Student: The target is the cyclic di-GMP receptor atypical PilZ domain-containing protein from Hydrocarboniphaga.

Target sequence: MNADGPLSYRVEAPMRWVAVDGAFDAAAIDYWSEANLRVLTQIAQFEERGVPVEQPTPQDLEIQRLHAKLDLLLGAVAELAPRFLDRPPRQPLQLSWRSLSFPADAQTPAIGSFGLVEVHLHALVLQPLRWPARMEQVSAGIAQAELLAANDAAQQALERHVFQQHRRAIAAARRS

Starting binder: MSILEEIEARIDAVMKLVKALENKANAKDDDDDEDAEEAKKDLKIFRKLIEKLQKELERLKKQ

This is the structural model for those sequences.
């Protein structure tokens, strides 16, 4: 009766499938887990803010001003960055800690085949996630792939990312 | 964990980002145009601003 499945969120993001011959071995899984952990950590650094300080000291206020200056700088960089980036086409995606759904078309990978899913989840993080995956099913025009992960740290980072994006989507919907 | 450690990590991440964008911009020598050259100048300005923020942070850490 777990009809709801794992927590997920929707995102429009650059994405492509890079086909790989055969299954991923443990060394490849570990390699991509470490790379993906670094990407997710970078995303968190651009998106997370610490717990608000209830009684800020003068030093706390100065640090808050540095954060604000960085936010402005990041906005300016985000306007500039697309000139220098070569990204795959944006697609409507649904992402959970163990699956990725994307629109199916004539070039959708064969069911059971392996690949790296390359997806850019943040405009200011230059490296995409490159996640080992297996093509699982195609139904109603939607392709669904299983995300393969053996490294607990990368898995937990992805779960945390999905949870935070889901919360943001709920908060945004309540304001509209 | 602390707000000081958070700002340190953010500054480092932004510096790496801007340096990476500068490298990509400089690799496009054959695509010179006015907008591309202005973007390269802006990236250099951004890097210097981040360096200034790093110095401000170091001053605060000595308090």

Tutor: All structures and binding changes here are computed predictions for each mutant, not measurements.

Student: Binder Leu43, on helix 2, rests against target Leu80 and Phe84. What does L43E do?

Tutor: It is predicted to diminish binding sharply. Glu43 finds no stable partner, and binder Ala25 loses Phe84 too. A charged side chain probably suits this greasy patch poorly.

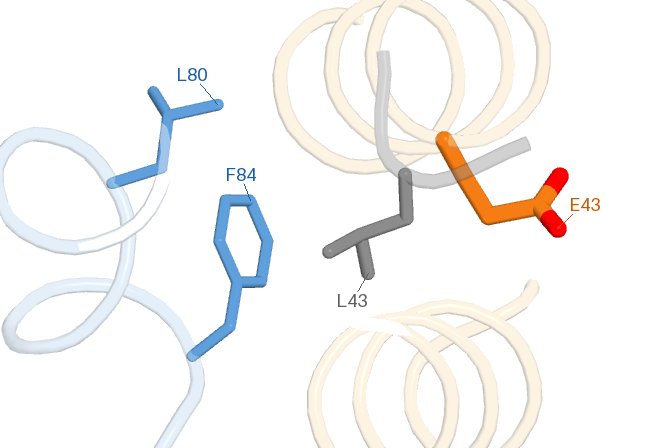
L43E beside target Leu80 and Phe84, with the old side chain gray, the new one orange and target residues blue. Here and below, any dashes link polar atoms that lie close in one sampled model; the text follows the consensus of the predictions, so the two can differ.

Student: What about K24W, on helix 1, where the lysine lies against target Leu85?

Tutor: The mutant ranks lower. Trp24 meets target Phe84 instead, and that new contact apparently fails to replace the old one.

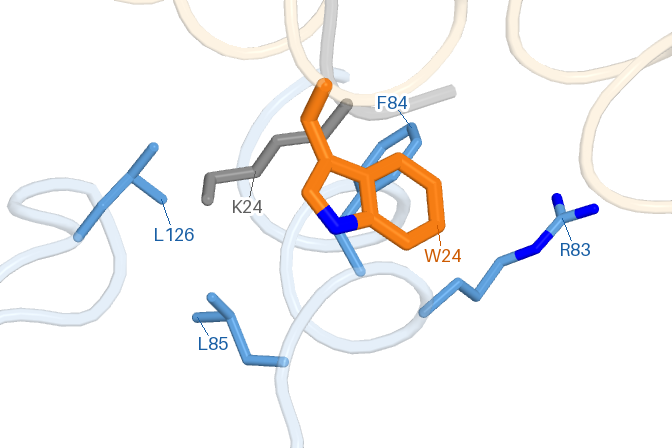
K24W with target Arg83, Phe84, Leu85 and Leu126.

Student: Ile3, at the start of helix 1, touches target Ile63. How does I3P fare?

Tutor: It is predicted to be harmless. Pro3 only grazes Ile63, so that contact seems dispensable, and a helix's first turn usually accommodates proline.

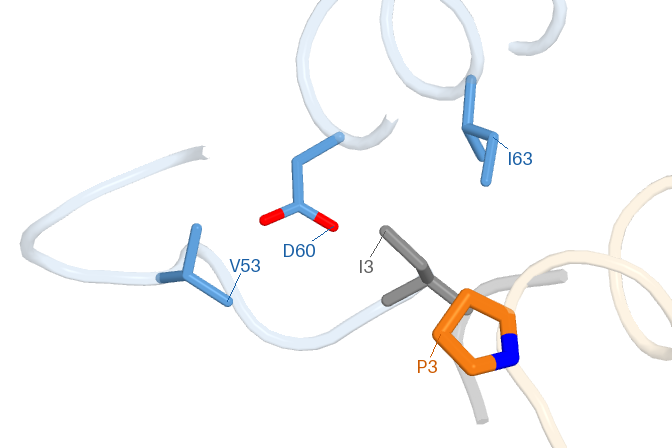
I3P with target Val53, Asp60 and Ile63.

Student: On helix 2, Glu56 contacts target Leu66 and forms a salt bridge with Lys69. And E56D?

Tutor: The ranking hardly moves. The shorter aspartate scarcely reaches either residue, suggesting that the bridge contributes little.

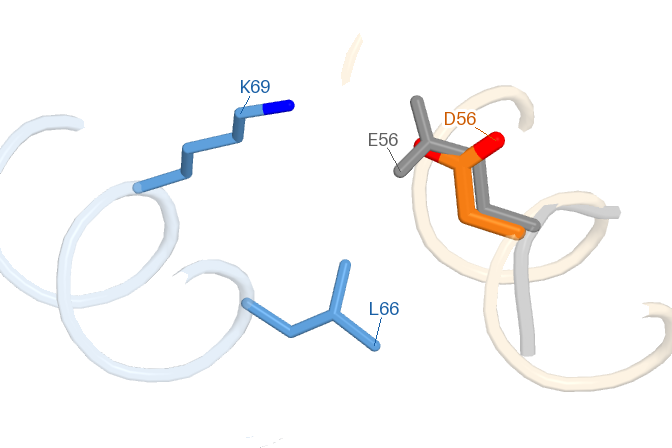
E56D with target Leu66 and Lys69.

Student: Asp35, also on helix 2, just brushes target Arg83. What happens with D35E?

Tutor: It is predicted to be neutral. The longer glutamate makes a salt bridge with Arg83, but water may compete with such a pair and limit its value.

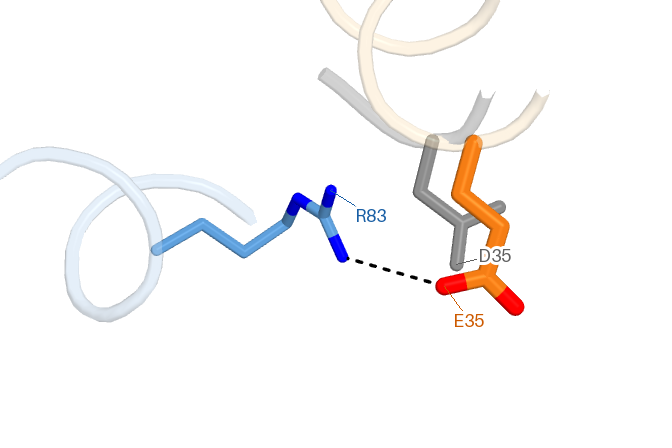
D35E with target Arg83.

Student: Back to Ile3 and its contact with target Ile63: what of I3L?

Tutor: It is predicted to be tolerated. Leu3 reaches target Val53 and Asp60 as well as Ile63, while binder Leu57 loses target Leu66. None of these substitutions is kept, so the starting design remains the baseline.

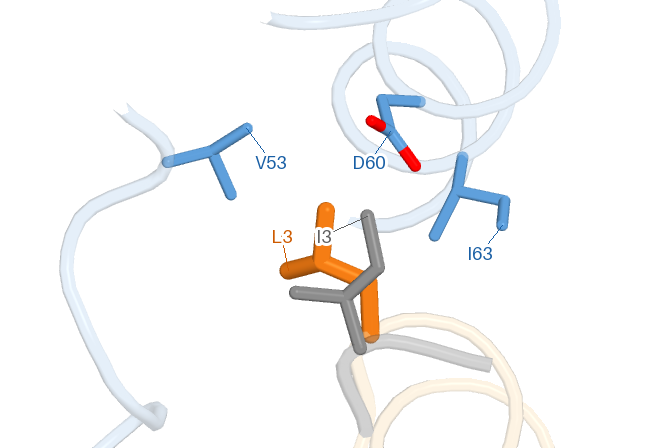
I3L with target Val53, Asp60 and Ile63.

Student: Ala13, midway along helix 1, touches target Phe46. How about A13L?

Tutor: It is predicted to boost binding and becomes the baseline. Leu13 spans target Gln42, Gln45 and Phe46, probably covering surface that alanine leaves open. Binder Arg10 also shifts, giving up its salt bridge with target Asp71 for contact with Phe46 and a hydrogen bond to the Glu48 backbone.

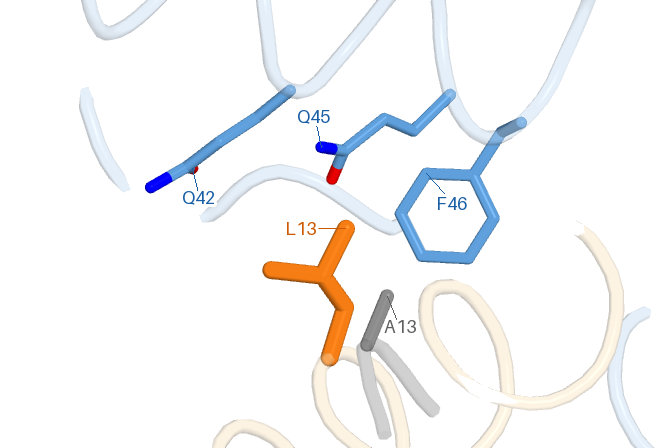
A13L with target Gln42, Gln45 and Phe46.

Student: What does L43F do where the leucine meets target Leu80 and Phe84?

Tutor: It ranks far lower. Phe43 keeps both partners, but binder Val14 loses target Val77 and binder Leu49 loses target Leu73. The ring may disturb how the helices sit, so shape seems to matter here along with hydrophobicity.

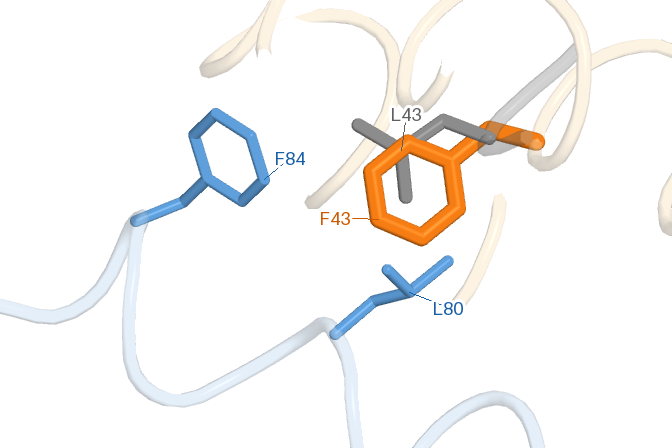
L43F with target Leu80 and Phe84.

Student: Consider I11L/L17Q/L60F. Ile11 touches target Leu70; Leu17 touches Val77, Leu124 and Leu126; and Leu60 touches Glu62, Ile63 and Leu66, with a backbone hydrogen bond to Gln59.

Tutor: This mutant underperforms badly in silico. Leu11 keeps Leu70, Gln17 retains only Leu126, and Phe60 loses Gln59 and Ile63. Polar glutamine among hydrophobic residues is a plausible cause, but the substitutions aren't separated.

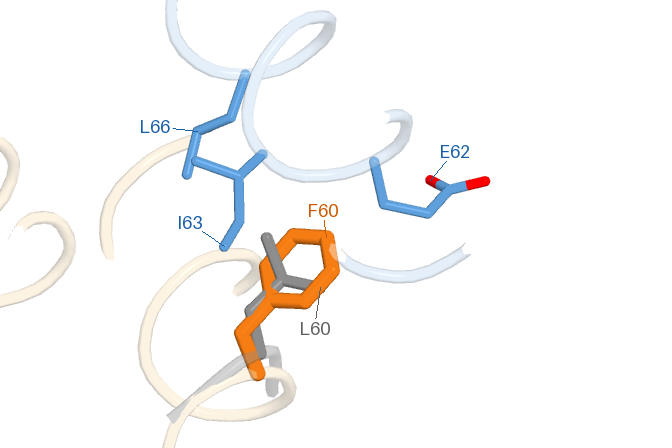
L60F with target Glu62, Ile63 and Leu66.

Student: And L13H/I50Y/E56Q? Leu13 covers target Gln42, Gln45 and Phe46, Ile50 meets Leu73, and Glu56 meets Leu66 and Lys69.

Tutor: The combination is predicted to be severely damaging. The binder cannot be placed with confidence, so no contacts explain the result or single out a substitution.

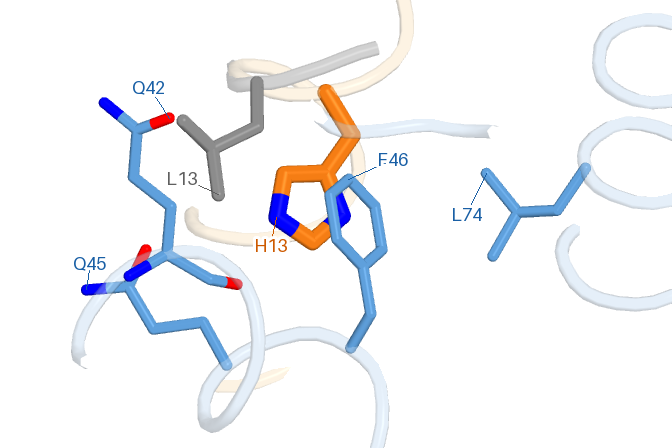
L13H, laid onto the earlier design's pose, with target Gln42, Gln45, Phe46 and Leu74.

Student: Leu4 sits against target Ile63. What comes of L4F?

Tutor: It ranks lower. Phe4 adds target Gln59, but binder Arg10 loses its hold on target Gln45, Phe46 and Glu48. The ring may nudge helix 1 out of position.

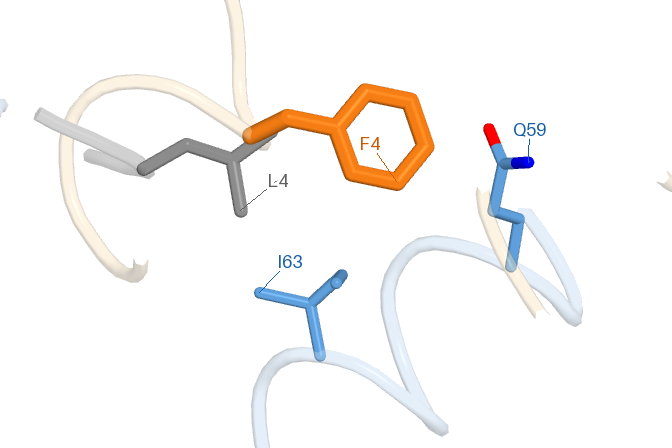
L4F with target Gln59 and Ile63.

Student: In E6W/L13F/K24N, the old Glu6 skims target Gly50, Leu13 covers Gln42, Gln45 and Phe46, and Lys24 touches Leu85. The result?

Tutor: It is predicted to be very harmful. Trp6 reaches target Glu48, but Phe13 loses Gln45 and Asn24 hardly meets Leu85. Binder Arg10 also leaves target Gln45 and Phe46. Any of these changes could contribute.

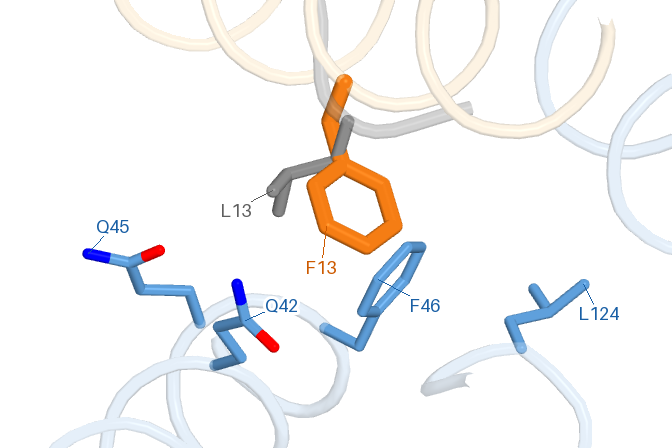
L13F with target Gln42, Gln45, Phe46 and Leu124.

Student: Val14 faces target Leu74 and Val77. How does V14L compare?

Tutor: It underperforms in silico, although Leu14 keeps both and adds target Leu73. The contacts don't explain this; the space may simply fit valine better.

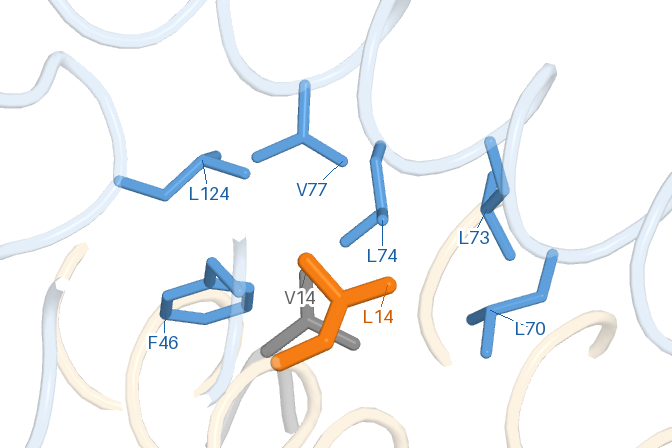
V14L with target Phe46, Leu70, Leu73, Leu74, Val77 and Leu124.

Student: Ala39, on helix 2, lies against target Phe84. What about A39L?

Tutor: Predicted binding falls steeply. Leu39 adds target Leu80, but binder Ala25 loses Phe84, and the backbone of binder Asp35 loses its hydrogen bond to target Arg83. The larger side chain probably props apart a closely fitting region.

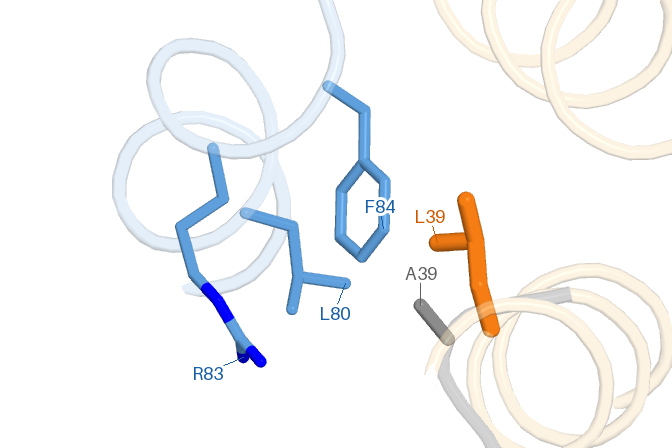
A39L with target Leu80, Arg83 and Phe84.

Student: Take A25T/F46V/E56D. Ala25 touches target Phe84, the binder's Phe46 covers target Leu73, Ala76, Val77 and Leu80, and Glu56 meets Leu66 and Lys69.

Tutor: The mutant ranks lower. Thr25 keeps Phe84, Val46 barely reaches the ring's former partners, and Asp56 loses the salt bridge. Since E56D alone is tolerated in the starting design, the lost aromatic packing is a likelier cause, though A25T may contribute.

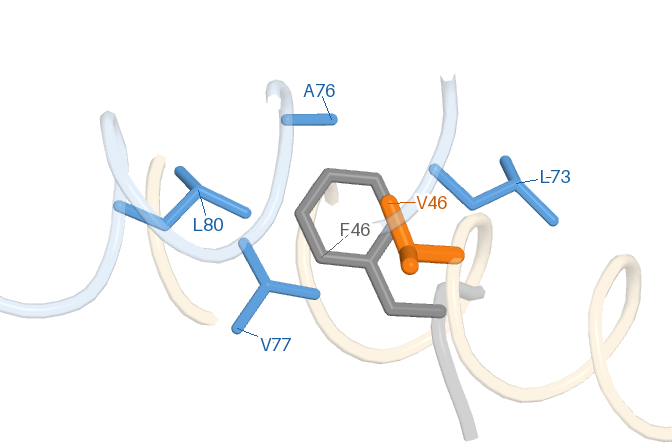
F46V with target Leu73, Ala76, Val77 and Leu80.

Student: What of E6I/R59E/L60V? Glu6 skims target Gly50 and Arg59 forms a salt bridge with target Glu62. Leu60 touches target Glu62, Ile63 and Leu66, and its backbone bonds to target Gln59.

Tutor: Together they are predicted to be advantageous, and this becomes the baseline. Ile6 lies against target loop residues Glu48 and Arg49, Glu59 has no lasting partner, and Val60 keeps all but Leu66. Binder Arg10 gains a hydrogen bond to the backbone of target Phe46. Better packing along the loop may help, but no substitution can be credited alone.

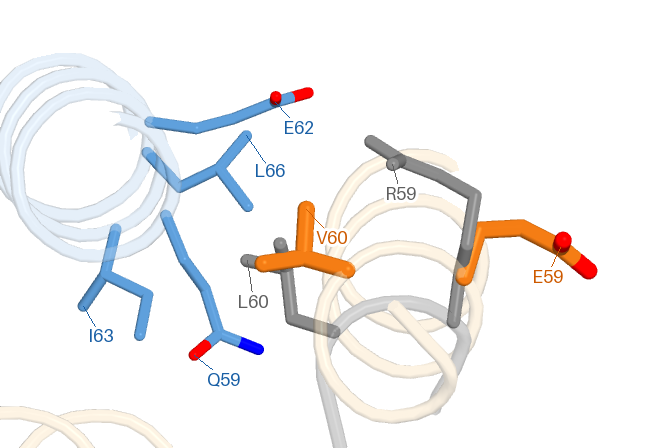
L60V and R59E with target Gln59, Glu62, Ile63 and Leu66.

Student: And I3K/L4F/L57N? Ile3 now grazes target Gly50, Val51, Ile63 and His67, Leu4 grazes Ile63, and Leu57 touches Leu66.

Tutor: It ranks much lower. Lys3 bonds to target Gln59 and Asp60, Phe4 meets Gln59 and Ile63, and Asn57 stays against Leu66. Binder Arg10, however, loses its hydrogen bonds to target Gln45 and Glu48, as with L4F alone, which hints at a similar displacement.

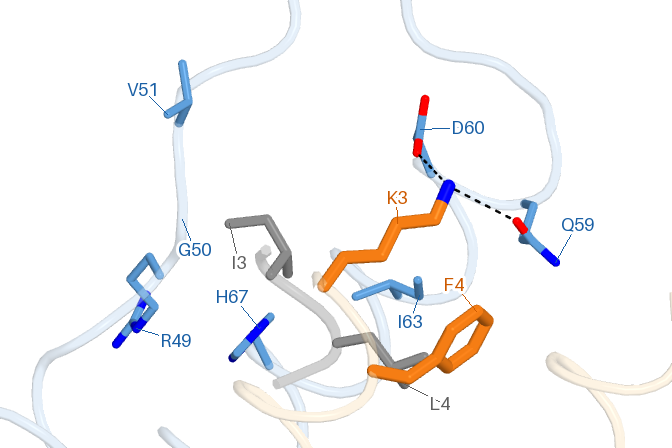
I3K and L4F with target Arg49, Gly50, Val51, Gln59, Asp60, Ile63 and His67.

Student: How about I3K/L49I/V60L? Ile3 has those same light contacts, Leu49 touches target Leu73, and Val60 meets target Gln59, Glu62 and Ile63.

Tutor: It is predicted to diminish binding greatly. Lys3 forms a salt bridge with target Asp60, Ile49 nearly loses Leu73, and Leu60 loses Ile63 and the hydrogen bond to Gln59. Binder Arg10 again lets go of target Gln45. The new charge pair apparently cannot offset these losses, though their individual causes are unresolved.

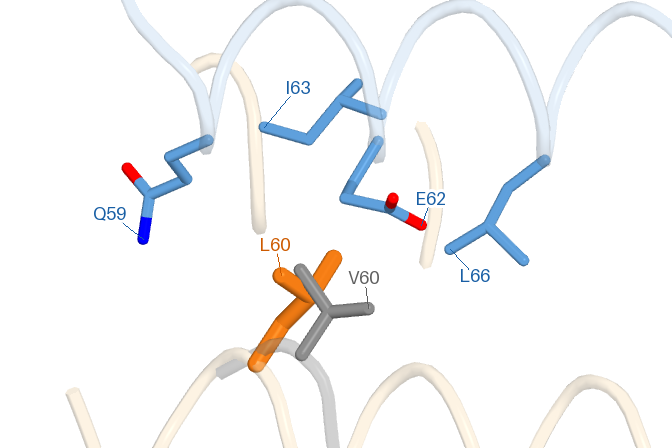
V60L with target Gln59, Glu62, Ile63 and Leu66.

Student: Which design is best overall?

Tutor: The one carrying E6I/A13L/R59E/L60V. It ranks far higher than the start, and its predicted interface is confident.

Final binder: MSILEIIEARIDLVMKLVKALENKANAKDDDDDEDAEEAKKDLKIFRKLIEKLQKELEEVKKQ

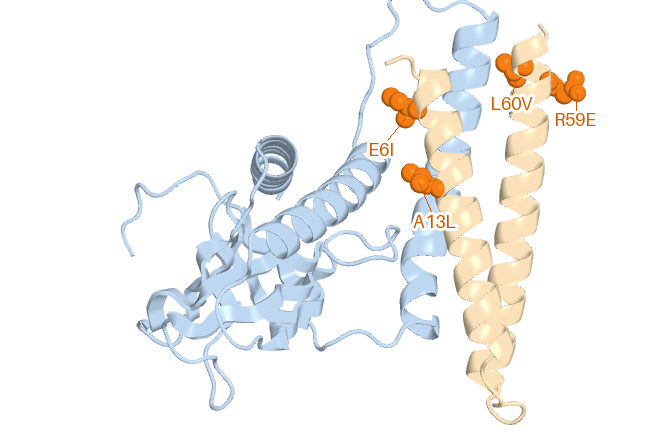
The final complex, with the target pale blue, the binder pale orange and the side chains that differ from the start as orange spheres.

Student: So what does this target want from a binder?

Tutor: The predictions favor closely fitted hydrophobic side chains along the target helix running from Leu66 to Phe84. On the binder, that means Val14 against target Leu74 and Val77, small Ala39 against Phe84, and Leu43 against Leu80 and Phe84. Leu17, aromatic Phe46, Leu49 and Ile50 also look worth keeping, though they change only in combinations.

Leucine at binder position 13, covering target Gln42, Gln45 and Phe46, is the clearest single gain. Nearby, the higher-ranking designs keep binder Arg10 bonded to the target backbone at Gln45 and Glu48. Ile6, Glu59 and Val60 are favored as a set.

The predictions disfavor charge at binder position 43 and extra bulk at 4, 14, 24, 39 and 43. Positions 3, 35 and 56 tolerate the single substitutions tried, and added salt bridges show no predicted benefit.